# Varying a minibinder against the molybdopterin synthase sulfur carrier subunit

The target is the molybdopterin synthase sulfur carrier subunit from Pseudomonadota: MIKVKVEYFAVFREQSGCDNEEILTELESVKQIFEFLADKYNFLDSIKNCKVAINGNLVDWDSSIKENDTIFFFPPVAGG

The starting design is a minibinder of 66 residues: SNEEELEKEKRKLRKILRNFVENYKKEGMSEEEYEENYEFFKKVFEEEGLAEEFEKDIKEFFEEAQ

Computed backbone of the complex, before any changes:
């Protein structure tokens, strides 16, 4: 298991009810993390219109996570 | 206050924008990827009412030594 930090922005901060969250997980990719959190908090957006950053660098959704990564999710800009 | 919440958002967006520029300077992205990400971050800043901050921050980060 690894520990990662998720930074919520804009509508994701509203939907989760928190500014950030540390997650202890066996998940392997940023896509898997998003899908887990979307189920937990009922996020309305799919990854198709979103972007993700690891440690401040935009990455592909299939990108692997590592211990102590900070993950930032961006919701769709044109419709919230 | 609303000003404190805005400052928190600015700090998060500024950090991400700095890392974006640094990644480009290190040749960590193609020109096509750069343009796509640039337009994306520009829109994110605009949606938050920070269009002027985007222009100021990106100019600053490109002017910094590598």
């Amino acid at each position: 298991m690894i520990k990662v930090k998720v930074e919520y922005f804009a509508v994701f901060r509203e939907q989760s009810g928190c500014d950030n969250e540390e997650i202890l997980t066996e998940l392997e990719s940023v896509k898997q993390i998003f899908e887990f959190l979307a189920d937990k908090y009922n996020f309305l957006d799919s990854i198709k219109n979103c972007k993700v950053a690891i440690n401040g660098n935009l990455v592909d959704w299939d990108s692997s996570i590592k211990e102590n990564d900070t993950i930032f999710f961006f919701p769709p800009v044109a419709g919230g | 206050s609303n000003e404190e919440e805005l400052e928190k958002e600015k700090r998060k967006l500024r950090k991400i924008l700095r890392n974006f520029v640094e990644n480009y300077k290190k040749e960590g992205m193609s020109e096509e990827e750069y343009e796509e990400n640039y337009e994306f971050f520009k829109k994110v800043f605009e949606e938050e009412g920070l269009a002027e901050e985007f222009e100021k921050d990106i100019k600053e980060f490109f002017e910094e030594a590598q």

The site on the target is a hydrophobic patch formed by Phe72 and Phe74, on a strand, and Phe9, Leu58 and Val77, in loops. Charged target residues, including Glu7, Arg13, Asp19 and Lys51, lie around it. All the structures and outcomes described here are computed predictions, untested by experiment.

The binder meets this site with two helices. From helix 1, Leu13 and Ile16 rest on the target's phenylalanines, while Glu9 and Lys12 form salt bridges with target Arg13 and Glu7, respectively. Helix 2 lays Phe40, Phe41 and Val44 against target Phe74 and its neighbours, with further contacts from binder Asn37, Lys43, Glu47 and Glu48. Each variant is made from the best design so far and compared with it.

Variant 1. With K12H, F41Y and E48V together, predicted binding is essentially unchanged. Binder His12 keeps a hydrogen bond to the backbone of target Tyr8 and still touches Glu7, but lacks the lysine's salt bridge and its contacts with Asp19 and Phe72. Binder Tyr41 stays on target Phe74 and trades contact with Leu58 for a hydrogen bond to the Gly56 backbone, while binder Val48 loses touch with target Phe9. New contacts elsewhere, with target Asn57 and the Leu58 backbone, may offset the losses. The starting design is retained.

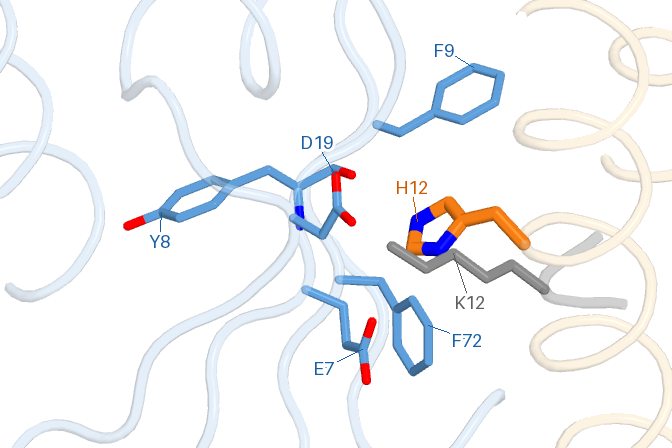
K12H beside target Glu7, Tyr8, Phe9, Asp19 and Phe72, with the old side chain in gray, the new one in orange and target residues in blue. These views use one predicted model apiece and draw its polar contacts as dashes; only those that persist from model to model count as bonds in the text.

Variant 2. L13F leaves predicted affinity about where it was. In helix 1, the leucine touches target Phe9, whereas the larger ring reaches Phe72 and Phe74 as well. However, binder Val44 loses its contacts with target Phe9 and Phe74, so the ring seems to redistribute packing between the helices with little net gain. The substitution is not kept.

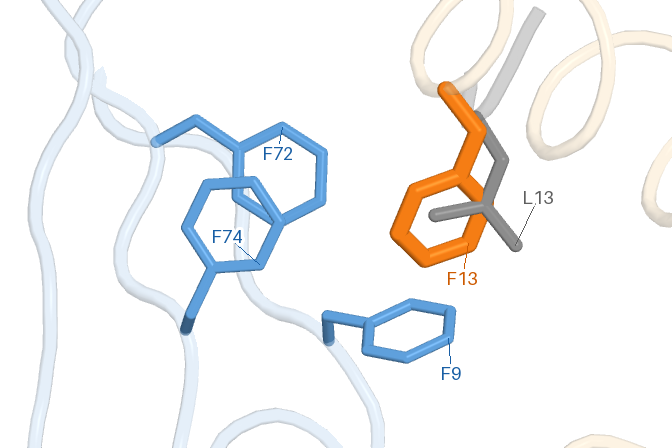
L13F with target Phe9, Phe72 and Phe74.

Variant 3. Combining K12V, F40Q and V44Y makes little difference to predicted binding. Binder Val12 exchanges the lysine's polar interactions for packing against target Phe9 and Phe72. Binder Gln40 touches only target Leu58, giving up Lys51, Phe74 and Val77, while binder Tyr44 spans target Phe9, Phe74 and Val77 and hydrogen bonds to the Pro75 backbone. The binder also shifts on the target and loses its salt bridge to Arg13. The new aromatic ring may make up for the one removed, though the effects cannot be separated. None of the three is carried forward.

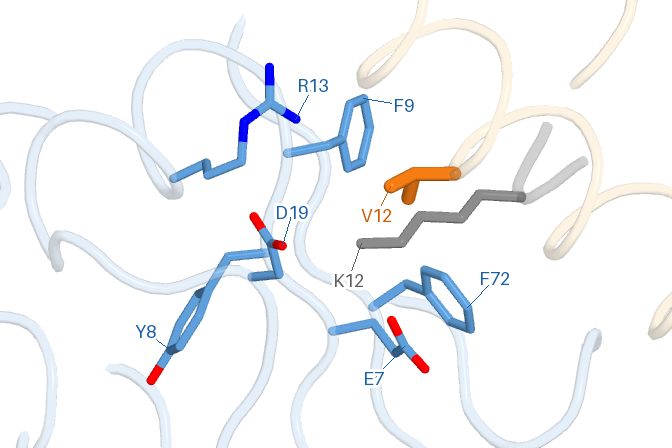
K12V with target Glu7, Tyr8, Phe9, Arg13, Asp19 and Phe72.

Variant 4. The V44L variant is expected to bind about as well as the starting design. Leucine at this helix 2 position meets the same target residues as valine, Phe9 and Phe74. Its extra carbon apparently adds little to a contact that is already hydrophobic, and valine stays.

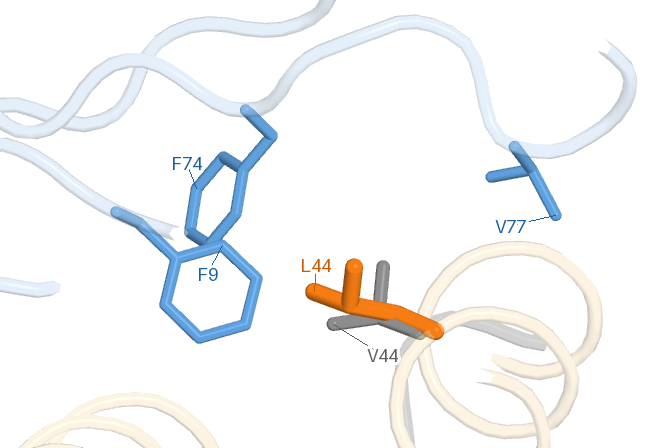
V44L with target Phe9, Phe74 and Val77.

Variant 5. After N37Y, predicted affinity holds steady. Both side chains lie against target Leu58 from helix 2, so the larger ring finds no new partner. A salt bridge appears between binder Glu36 and target Lys51 without a clear overall benefit, and the starting design remains the best so far.

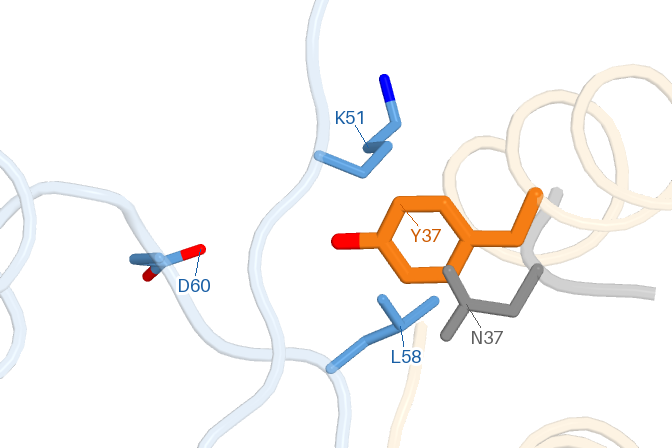
N37Y with target Lys51, Leu58 and Asp60.

Variant 6. E47L is predicted neither to improve nor to impair binding. Glutamate and leucine both touch target Val77 from the end of helix 2. The carbon portion of the glutamate may already supply what this contact needs, and the substitution is dropped.

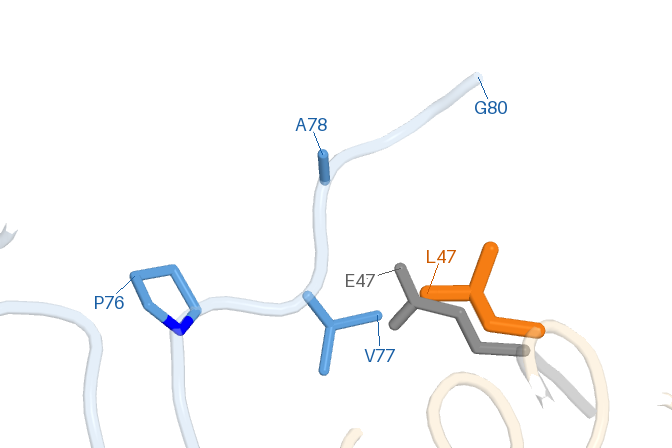
E47L with target Pro76, Val77, Ala78 and Gly80.

Variant 7. With E27G, the modelled interface improves. This position lies in the loop between binder helices 1 and 2, and neither residue makes a lasting contact with the target. Elsewhere, binder Glu36 gains a salt bridge to target Lys51, and binder Glu5 approaches the like-charged target Asp19. Glycine allows backbone angles that other residues disfavor, so it may let the helices settle differently. The contacts alone do not explain the gain, since the same bridge appears in variant 5. E27G is carried forward.

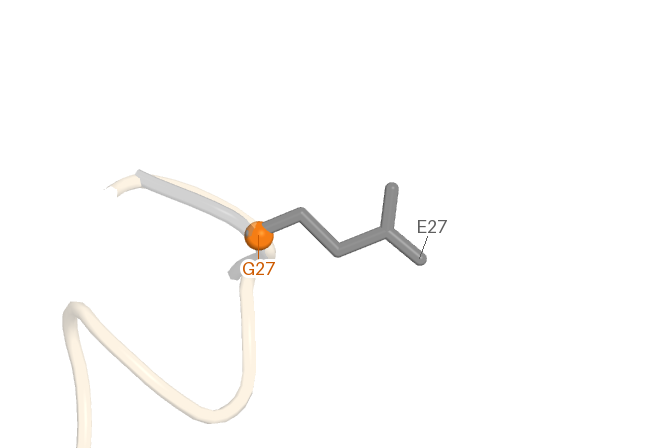
E27G, with the old binder laid onto the new pose and no target residue near enough to draw.

Variant 8. F40Q on its own is predicted to impair binding severely. Binder Phe40 reaches from helix 2 to target Lys51, Phe74 and Val77. With glutamine there, the binder cannot be placed reliably, so its contacts are unknown. A polar amide is probably a poor replacement for a broad ring on this largely nonpolar surface. The same substitution is tolerated in variant 3, perhaps because Tyr44 covers target Phe74 and Val77 in that shifted arrangement. Phe40 is retained.

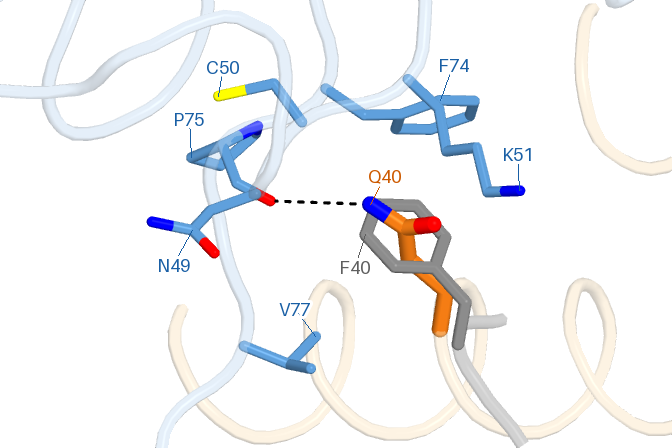
F40Q with target Asn49, Cys50, Lys51, Phe74, Pro75 and Val77.

Variant 9. With F41K, predicted affinity falls sharply. The helix 2 phenylalanine sits against target Leu58 and Phe74, whereas lysine offers only a hydrogen bond to the Gly56 backbone. Binder Leu13 also loses contact with target Phe74. Helix 1 gains several polar interactions, but these seem unable to repay the lost packing and the likely cost of placing a charge beside a hydrophobic patch. The substitution is discarded.

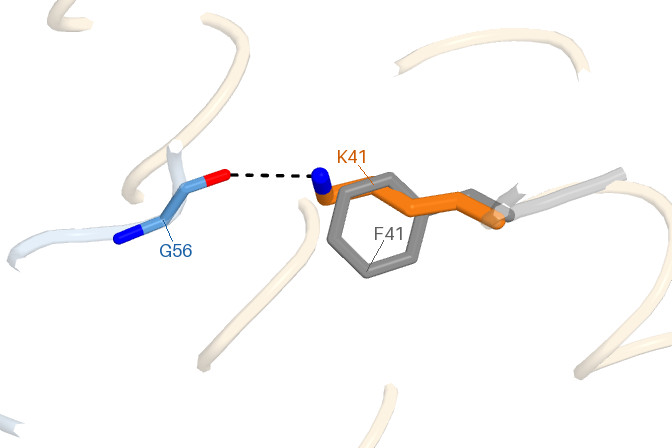
F41K near target Gly56, with the old binder laid onto the new pose.

Variant 10. The E9K variant is expected to be a weaker binder. The lysine in helix 1 still touches target Phe9, but reversing the charge removes the salt bridge from this position to target Arg13. New bridges form from binder Glu5 to target Arg13 and from binder Lys15 to target Glu7, while binder Leu13 comes away from target Phe74. This suggests that an acid at position 9 helps seat the helix in a way the replacement bridges do not. Glu9 stays.

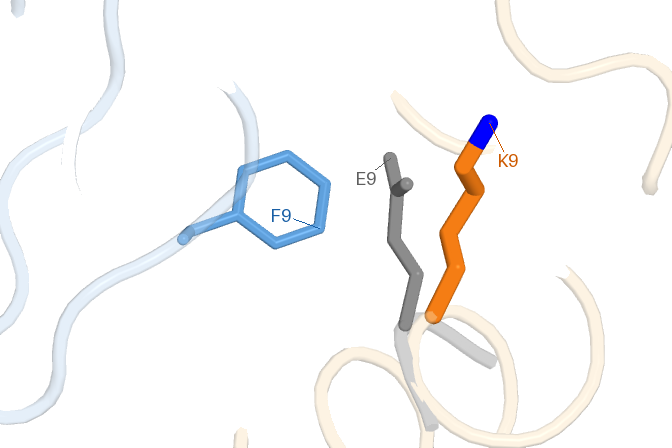
E9K near target Phe9, with the old binder laid onto the new pose.

Variant 11. With F41L, predicted affinity rises. Leucine keeps the contact with target Leu58 but, in this model, gives up the one with Phe74. Binder Ile16 now reaches target Leu58 too, while binder Lys12 loses packing against target Glu7 and Phe72. Unlike lysine, leucine keeps position 41 nonpolar, and its smaller size may let neighbouring side chains fit the patch more closely. F41L joins E27G in the best design so far.

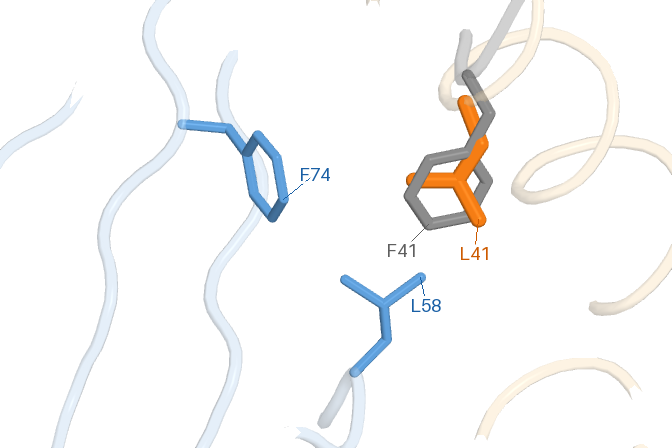
F41L with target Leu58 and Phe74.

Variant 12. E47K leaves predicted binding much the same. In the best design so far, binder Glu47 touches target Val77 and Ala78 and hydrogen bonds to the Ala78 backbone. Lysine only grazes target Pro76 and Val77, while binder Lys12 regains packing against target Glu7. The glutamate's contacts at this edge therefore seem to contribute little, or to be easily offset. The substitution is not adopted.

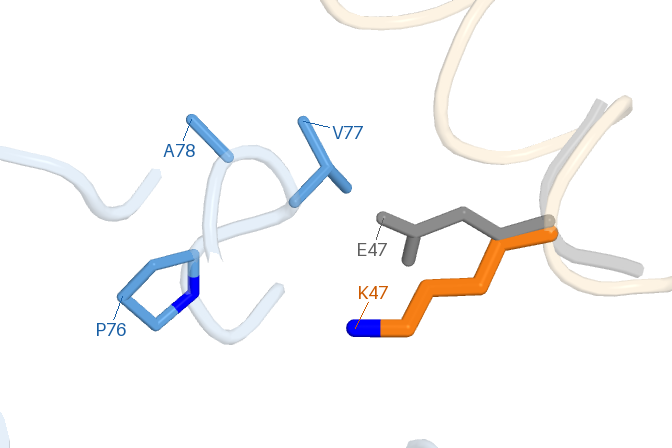
E47K with target Pro76, Val77 and Ala78.

Variant 13. With E47W, the modelled interface deteriorates. Tryptophan keeps contact with target Val77 but loses both the packing and the hydrogen bond at Ala78. That loss is an incomplete explanation, because lysine gives up the same interactions without a penalty. The bulky, rigid indole may simply be harder to accommodate beside this target loop. Glu47 is retained.

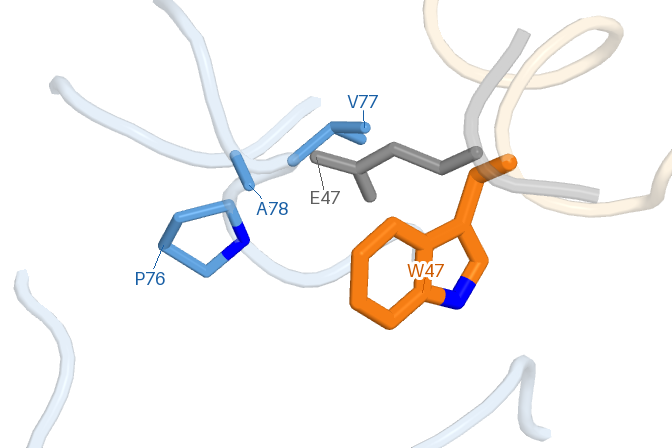
E47W with target Pro76, Val77 and Ala78.

Variant 14. The variant carrying E9D, K12R and L50M is expected to be a much stronger binder. Binder Asp9 preserves the contact with target Phe9 and the salt bridge to Arg13, using a shorter side chain. Binder Arg12 keeps the bridge to target Glu7 and adds packing against Glu7 and Phe72, although it lies near the positive Arg13. Binder Glu5 gains its own bridge to target Arg13 and rests against Asp19. Position 50, in helix 3, has no stable target contact before or after. A better-fitting charge network, helped by arginine's broad guanidinium group, is a plausible explanation, but no single substitution can be credited. All three are carried forward.

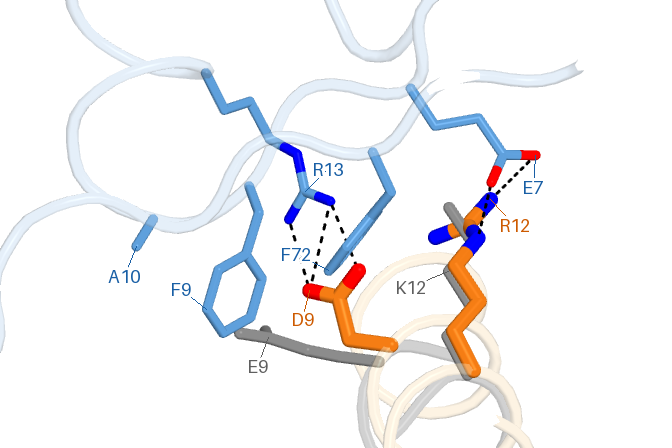
K12R and E9D with target Glu7, Phe9, Ala10, Arg13 and Phe72.

Variant 15. E63K has no appreciable effect on predicted affinity. Neither side chain engages the target from this position in helix 3, which probably explains why a charge reversal matters less here than at position 9. The best design so far keeps Glu63.

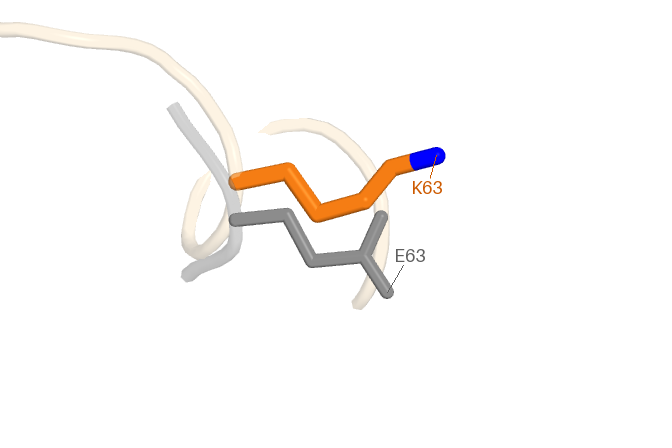
E63K, with no target residue near enough to draw.

Variant 16. When L6Y, R12T and F45M are made together, predicted binding is reduced. Binder Thr12 still touches target Phe72 but loses the arginine's salt bridge and packing with Glu7. In helix 1, Tyr6 loses the leucine's marginal contact with target Arg13, and position 45 in helix 2 makes no consistent target contact in either form. Losing the arginine may matter, but variants 1 and 3 give up the Glu7 bridge at no net cost, and the other two substitutions could affect the binder's own packing. None is kept.

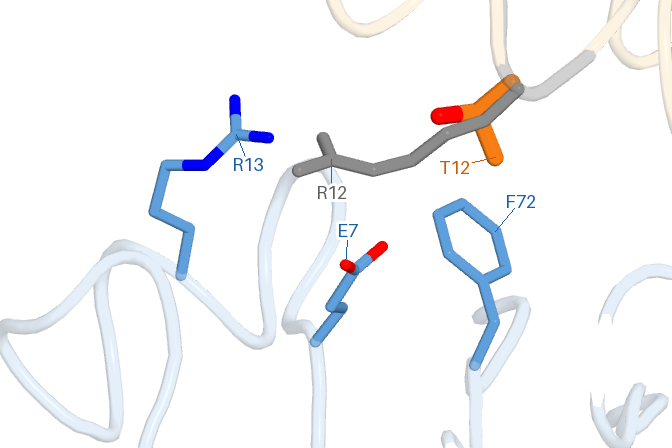
R12T with target Glu7, Arg13 and Phe72.

The best design overall is variant 14, which carries E9D, K12R, E27G, F41L and L50M. Its interface is modelled with confidence, and its predicted binding is greatly improved over the start.

Its sequence is: SNEEELEKDKRRLRKILRNFVENYKKGGMSEEEYEENYEFLKKVFEEEGMAEEFEKDIKEFFEEAQ

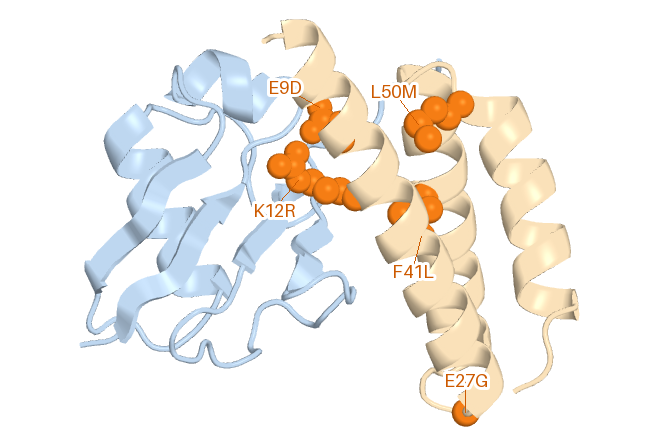
The whole final complex, with the target in pale blue, the binder in pale orange and side chains that differ from the start as orange spheres.

For this target, the predictions favor a binder that covers the hydrophobic patch with well-fitted nonpolar side chains. In the final model, binder Leu13, Ile16, Phe40, Leu41 and Val44 all touch target Phe74, and between them they also cover Phe9, Leu58, Phe72 and Val77. Position 40 favors its aromatic ring, while position 41 does better with leucine than with phenylalanine. Extra bulk at positions 13, 37 or 44 brings no predicted gain.

Around the patch, the predictions favor complementary charges: an acid at binder position 9, supported by Glu5, facing target Arg13, and binder Arg12 facing target Glu7. The evidence for Asp9 and Arg12 comes as a set with Met50. Binder Glu36 also pairs with target Lys51, and glycine is favored at loop position 27 despite making no direct contact. The changes to avoid, according to the models, are glutamine at position 40 without compensating packing, lysine at position 41 or 9, and tryptophan at the otherwise tolerant position 47.